Side-chain swaps in a nanobody designed against a bacterial DUF7718 domain-containing protein

The binder covers a surface of the DUF7718 domain-containing protein made mostly of β-strands and their adjoining loops, where hydrophobic side chains lie among polar and charged ones. All structures and outcomes here are computational predictions, untested by experiment.

Target sequence: MEYKSYVHMLTPTDRKRYQHLREGKKISGFVVQYETKIGDKWYPVVRYDTAHGVAHKDVLNHRGLREKVMLGEMDYKEALNLADVDIRENWTSYRAQFLRRMGKSTTPP

Starting nanobody: DVQLQASGGGSVQAGGSLRLSCVASQNIERILYLGWYRQVPGSQRERVALISQLYSEYAGSVEGRFTISRDNAKNSIYLQMNNLKPEDSAVYYCRADRGRIYWGQGTQVTVSS

Residues are numbered sequentially along each chain, not by an antibody scheme. Each variant is made from, and compared with, the parent, meaning the best design up to that point.

(1) The swaps are p.Leu50Pro + p.Glu57Thr, both in CDR2. Binder Leu50 grazes target Ala51, while Glu57 hydrogen-bonds to target His52 and forms a salt bridge with target Arg66. The variant is predicted to bind far worse and has no reliable pose. Threonine cannot supply the salt bridge and proline may distort the backbone, so either could be responsible.

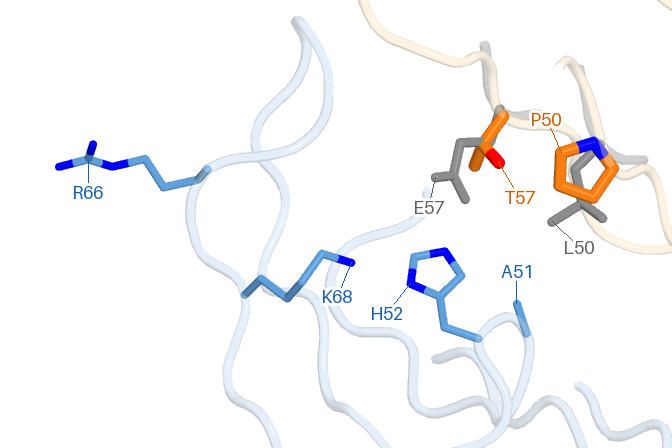
Close-up of p.Leu50Pro + p.Glu57Thr, with old side chains in gray, new ones in orange, and target Ala51, His52 and Arg66 in blue. In every panel, a dashed line is a polar contact in that particular model; only those that persist from model to model count as bonds in the text.

(2) In CDR3, p.Asp97Val replaces an aspartate that only brushes target Leu21. Predicted binding is much weaker, and the binder's placement becomes uncertain. So slight a contact does not explain the loss; the aspartate may help shape its own loop.

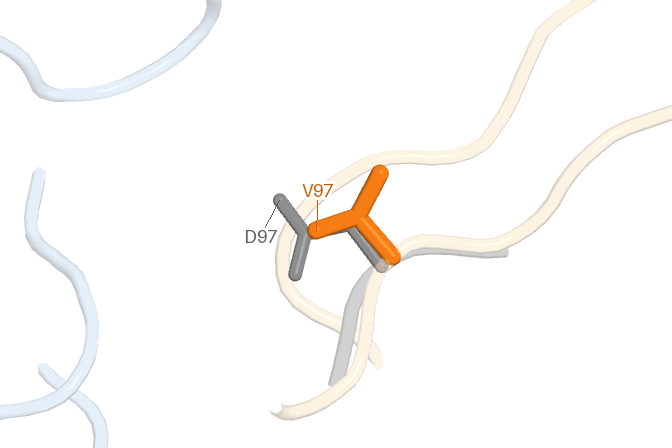
Close-up of p.Asp97Val, with no target residue near enough to be drawn.

(3) The pair p.Gln53Leu + p.Leu54Tyr alters CDR2, where Gln53 rests on target Gln19 and Leu54 on target Arg17, Gln19 and Val31. Together the swaps are predicted to be harmful, and no dependable pose emerges. Leucine removes a polar group beside the target's glutamine, and tyrosine brings a hydroxyl that may be hard to accommodate, but their effects are not separated.

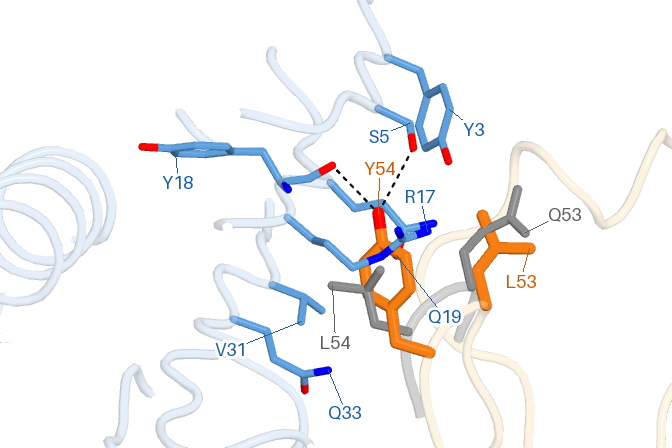
Close-up of p.Gln53Leu + p.Leu54Tyr with target Arg17, Gln19 and Val31.

(4) The single swap p.Gln53Thr shortens the side chain lying against target Gln19. Predicted binding is about the same, and the parent is kept. Thr53 hydrogen-bonds to Gln19, while binder Tyr55 loses its packing on target Val31. The gain and the loss may roughly cancel.

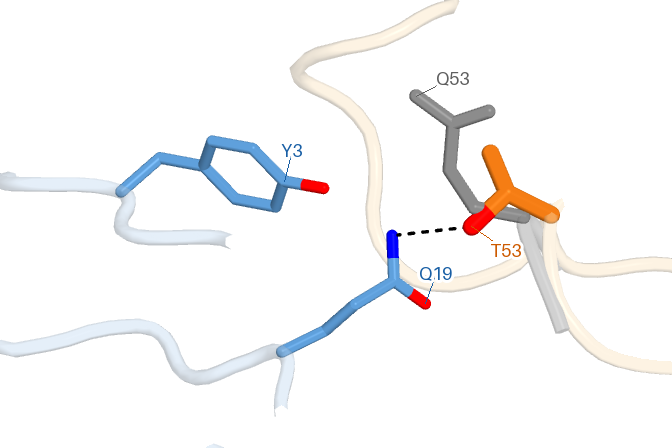
Close-up of p.Gln53Thr with target Tyr3 and Gln19.

(5) In CDR1, p.Glu29Leu changes a residue whose backbone hydrogen-bonds to target Tyr3. The swap is predicted to be harmless but brings no gain, and it is not adopted. Leu29 makes the same backbone bond, which probably explains why the side chain matters little.

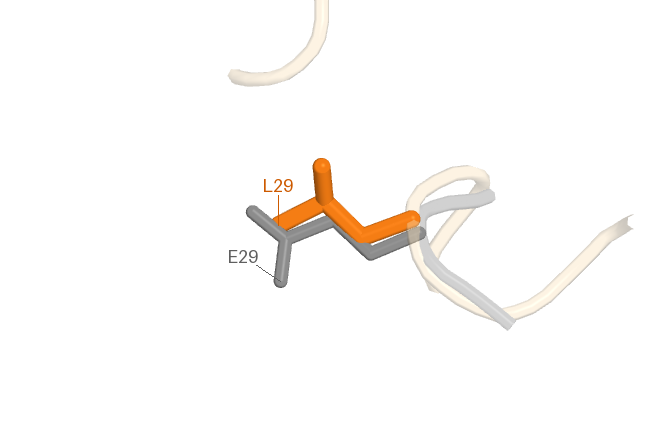
Close-up of p.Glu29Leu, with no target residue within drawing range.

(6) The swap p.Tyr55Lys replaces a CDR2 ring that lies against target Val31 and Arg47 and hydrogen-bonds to target Asp49. This variant is predicted to bind much worse, with no settled pose. Although lysine could pair with Asp49, it lacks the flat face that probably suits the arginine, and would put a like charge beside it.

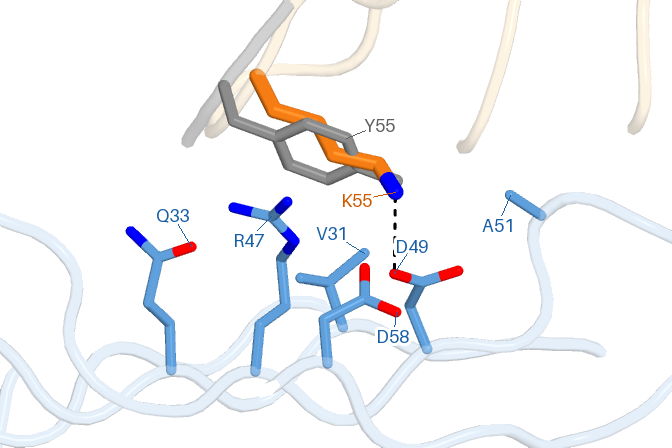
Close-up of p.Tyr55Lys with target Val31, Arg47 and Asp49.

(7) With p.Tyr55Glu + p.Gly99Lys, the same tyrosine changes along with a CDR3 glycine that lightly touches target Met1, Leu21 and Ser28. Predicted binding is far weaker, and the complex cannot be modelled with confidence. Glutamate lacks the ring and may be repelled by target Asp49, while lysine may strain a loop built around glycine.

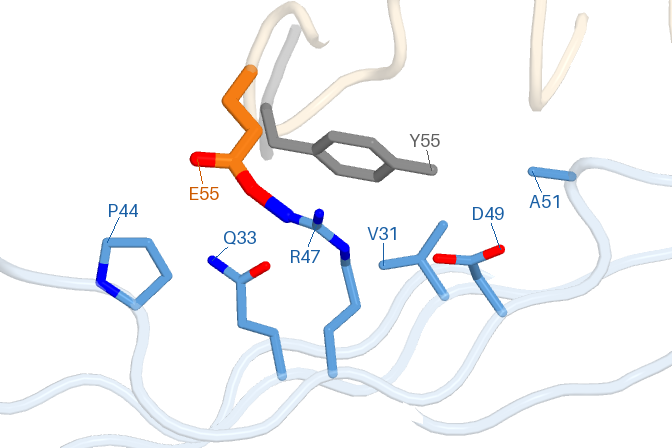
Close-up of p.Tyr55Glu with target Val31, Arg47 and Asp49.

(8) The swaps p.Ser52Leu + p.Asp97Glu enlarge CDR2 and CDR3 residues that make only glancing contact with target Gln19 and Leu21, respectively. The combination is predicted to be very harmful and yields no trustworthy pose. The contacts offer little explanation. Keeping the charge at binder position 97 is not enough here, although the leucine could be the cause.

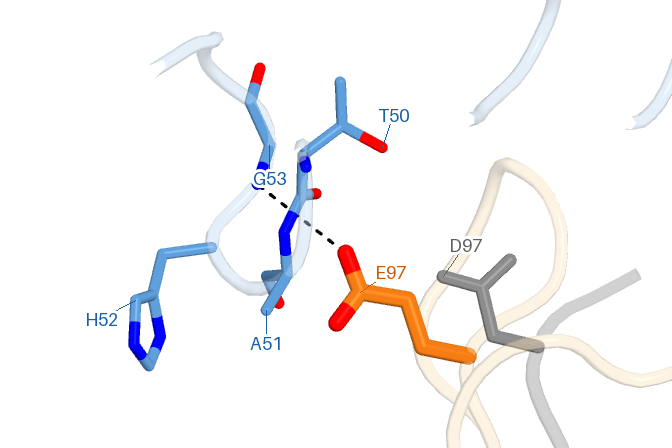
Close-up of p.Asp97Glu with target Thr50, Ala51 and His52.

(9) In p.Leu32Gly + p.Glu57Pro, the CDR1 leucine that nestles among target Gln19, Leu21, Gly29 and Phe30 is replaced, as is the glutamate that engages target His52 and Arg66. The variant is predicted to bind far worse, and its position on the target is unresolved. Losing a hydrophobic anchor, a salt bridge or both could account for this.

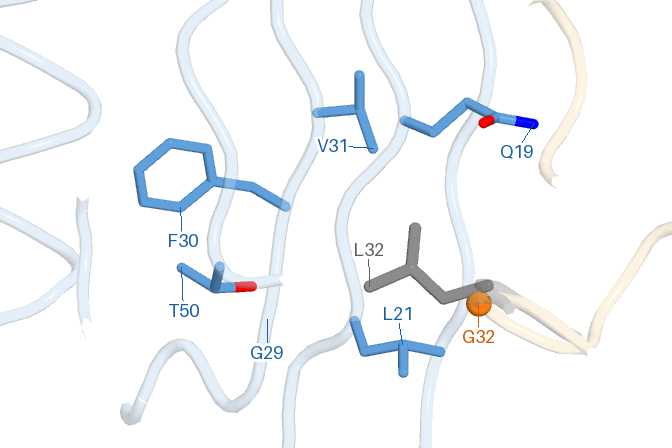
Close-up of p.Leu32Gly with target Gln19, Leu21, Gly29 and Phe30, the variant overlaid on the parent's pose.

(10) The CDR1 swap p.Tyr33Phe removes the hydroxyl from a residue that hydrogen-bonds to the backbone of target Phe30 and packs against target Val31 and Ala51. Predicted binding is stronger, and this variant becomes the parent. Phe33 contacts target Val31, Asp49, Thr50 and Ala51. Binder Leu50 now packs against Ala51 too, while binder Tyr55 leaves Val31. The ring probably seats better without a hydroxyl, which must shed water to be buried.

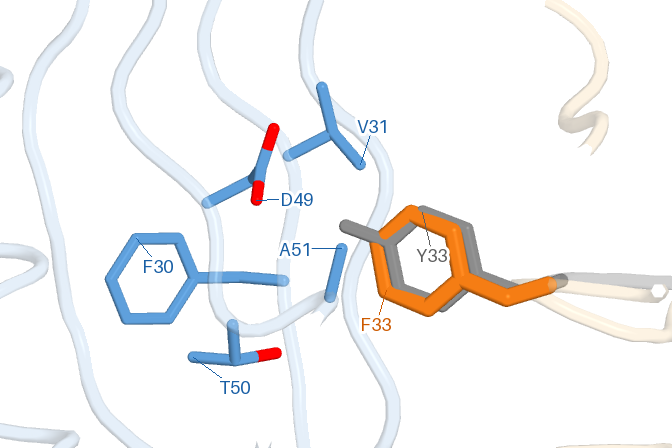
Close-up of p.Tyr33Phe with target Phe30, Val31, Asp49, Thr50 and Ala51.

(11) The pair p.Arg30Glu + p.Leu54Phe reverses the charge of a CDR1 residue resting on target Tyr3 and enlarges the CDR2 leucine, which now touches target Arg17, Gln19, Val31 and Gln33. The variant is predicted to bind better, and both swaps are carried forward. Each new residue keeps its predecessor's partners. Binder Arg98 gains packing on target Leu21, and binder Leu50 loses it on target Ala51. The phenyl ring may cover the strands more fully, but neither swap is tested alone.

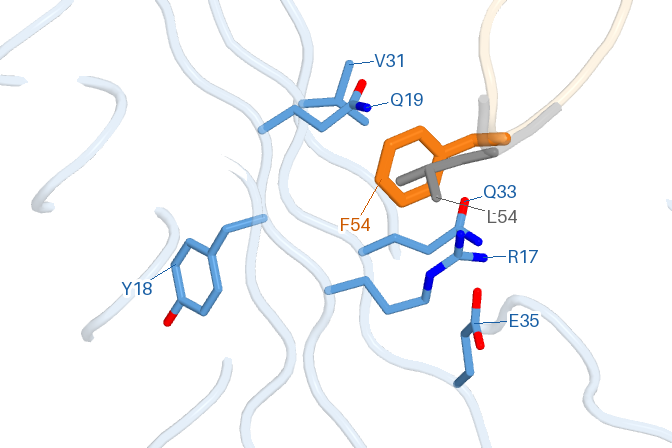
Close-up of p.Leu54Phe with target Arg17, Gln19, Val31 and Gln33.

(12) The swaps p.Glu57Arg + p.Gly99Ser affect the partner of target His52 and Arg66 and the glycine near target Met1, Leu21 and Ser28. They are predicted to be highly harmful, leaving no credible pose. Replacing a salt bridge with two facing positive charges is a likely reason, though the serine may contribute.

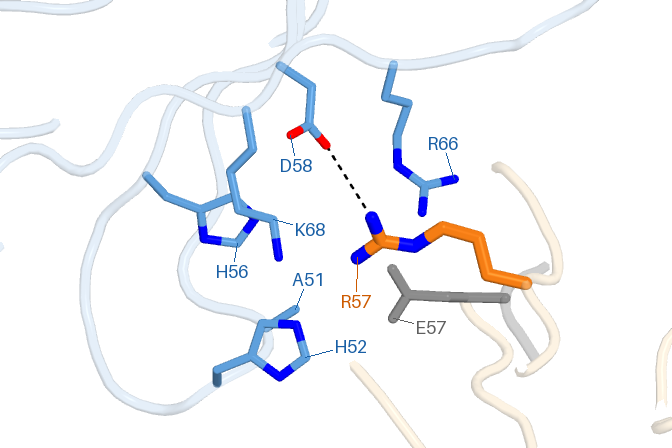
Close-up of p.Glu57Arg with target His52, Asp58 and Arg66.

(13) In CDR1, p.Leu32Met + p.Phe33His changes the leucine on the target's Leu21 patch and the ring that spans target Val31 and Asp49 to Ala51. Predicted binding is much weaker. Met32 keeps the leucine's partners and adds target His20, but His33 retains only Ala51. Binder Gln53 gains a hydrogen bond to target Tyr3, and binder Arg98 loses its packing on Leu21. The smaller, more polar histidine is the likelier cause, though it is not isolated.

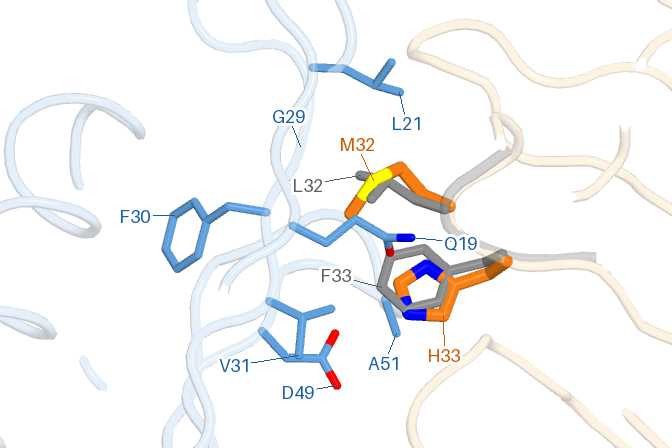
Close-up of p.Leu32Met + p.Phe33His with target Leu21, Phe30, Val31 and Ala51.

(14) The CDR3 swap p.Arg98Thr shortens a side chain that lies against target Leu21. The variant is predicted to bind worse. Thr98 merely skims target Met1, Leu21 and Ser28, suggesting that arginine's long aliphatic stem supplies packing that threonine cannot.

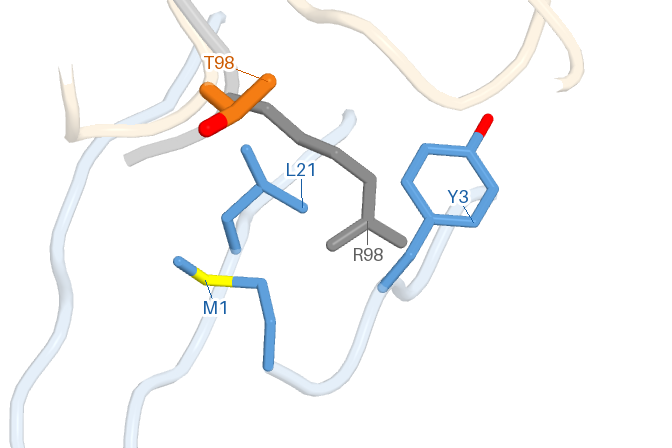
Close-up of p.Arg98Thr with target Met1, Tyr3 and Leu21.

(15) In p.Tyr55Glu + p.Gly99Gln, the tyrosine now packed against target Arg47 and Asp49, and hydrogen-bonded to the latter, changes with the glycine that grazes target Met1, Leu21 and Ser28. Predicted binding is far weaker, with no well-defined pose. As in variant 7, loss of the ring is a plausible cause, but the glycine's share is unknown.

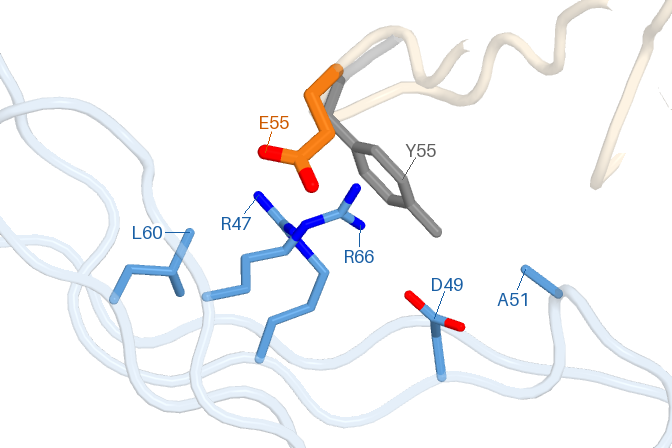
Close-up of p.Tyr55Glu with target Arg47, Asp49 and Arg66, the variant overlaid on the parent's pose.

(16) The pair p.Phe33Tyr + p.Arg100Ser restores the hydroxyl to the ring beside target Val31 and replaces a CDR3 arginine that forms a salt bridge with target Glu23. It is predicted to be very harmful. Tyr33 keeps the ring's packing and hydrogen-bonds to the target backbone at Phe30, Thr50 and Ala51, while Ser100 has no lasting contact. Binder Gln53 and Phe54 also reach target Tyr3 and Tyr18, respectively. The added contacts apparently do not offset burying the hydroxyl, losing the salt bridge, or both.

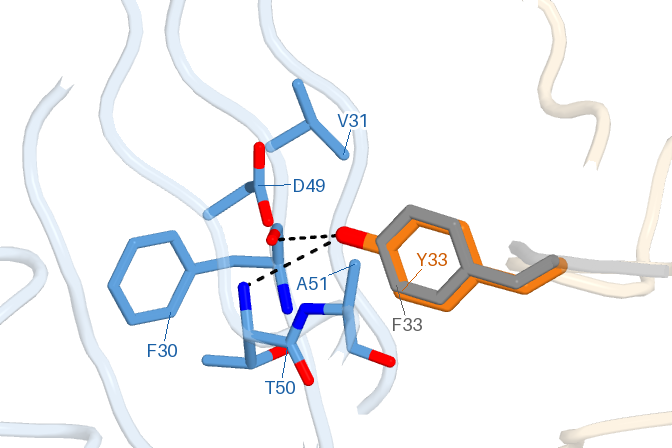
Close-up of p.Phe33Tyr with target Phe30, Val31, Thr50 and Ala51.

(17) The swaps p.Tyr55Val + p.Arg100Ser remove the ring on target Arg47 and Asp49 and the charge paired with target Glu23. This variant is predicted to bind much worse. It adopts a different pose, with Val55 against target Tyr3 and Ser100 hydrogen-bonded to the backbone of target Trp42. The original orientation probably depends on one or both of the lost side chains.

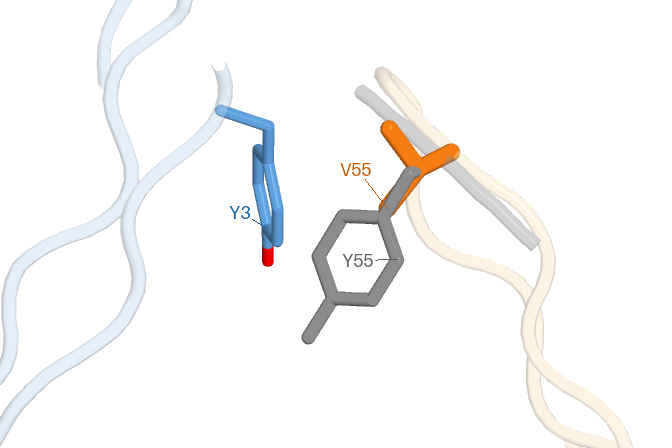
Close-up of p.Tyr55Val with target Tyr3, the parent overlaid on the variant's pose.

(18) In CDR2, p.Gln53Asn + p.Ser56Thr changes the glutamine resting on target Gln19 and a serine with no persistent target contact. Predicted binding is stronger, and both swaps are kept. Asn53 both packs against and hydrogen-bonds to Gln19. The Thr56 backbone hydrogen-bonds to target Arg66, which binder Tyr55 now also touches. Since a hydrogen bond to Gln19 gave no net gain in variant 4, the retained packing or the closer fit around Arg66 may matter, but the swaps are not separated.

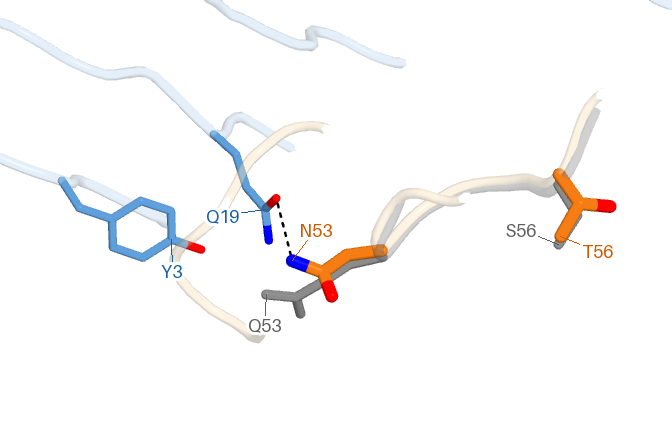
Close-up of p.Gln53Asn + p.Ser56Thr with target Tyr3 and Gln19.

Variant 18 is the best design overall. It carries p.Arg30Glu + p.Tyr33Phe + p.Gln53Asn + p.Leu54Phe + p.Ser56Thr, has a confidently modelled interface, and is predicted to bind far better than the starting nanobody.

Final nanobody: DVQLQASGGGSVQAGGSLRLSCVASQNIEEILFLGWYRQVPGSQRERVALISNFYTEYAGSVEGRFTISRDNAKNSIYLQMNNLKPEDSAVYYCRADRGRIYWGQGTQVTVSS

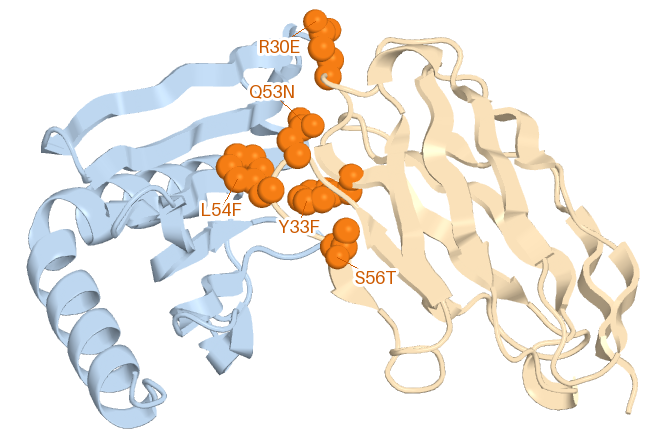
The whole final complex, with the target in pale blue, the binder in pale orange, and side chains that differ from the start as orange spheres.

The predictions favor a hydrophobic center on this target: binder Leu32 against target Leu21 and Phe30, binder Phe33 across target Val31 and the loop at Thr50 and Ala51, and binder Phe54 over target Arg17, Gln19, Val31 and Gln33. At binder position 33, a plain phenyl ring is preferred to tyrosine, despite the latter's hydrogen bonding. At position 55 they favor tyrosine, which can both lie against target Arg47 and hydrogen-bond to target Asp49.

Around this center, the predictions favor complementary charges, with binder Glu57 facing target His52 and Arg66, and binder Arg100 facing target Glu23. Binder Arg47, in the framework, also engages target His52, and a long side chain at binder position 98 suits target Leu21. A short polar residue at binder position 53 fits target Gln19, while position 29, which bonds through its backbone, accepts glutamate or leucine. The support for Leu32, Glu57 and Arg100, and for the adopted Glu30, Asn53, Phe54 and Thr56, comes from paired swaps and is less certain.

The predictions argue against replacing the binder's Tyr55 with a charged or small residue, removing either salt bridge, or putting a small polar ring at position 33. They also counsel caution at binder Asp97 and Gly99: these scarcely touch the target, yet every variant that alters either is predicted to bind far worse.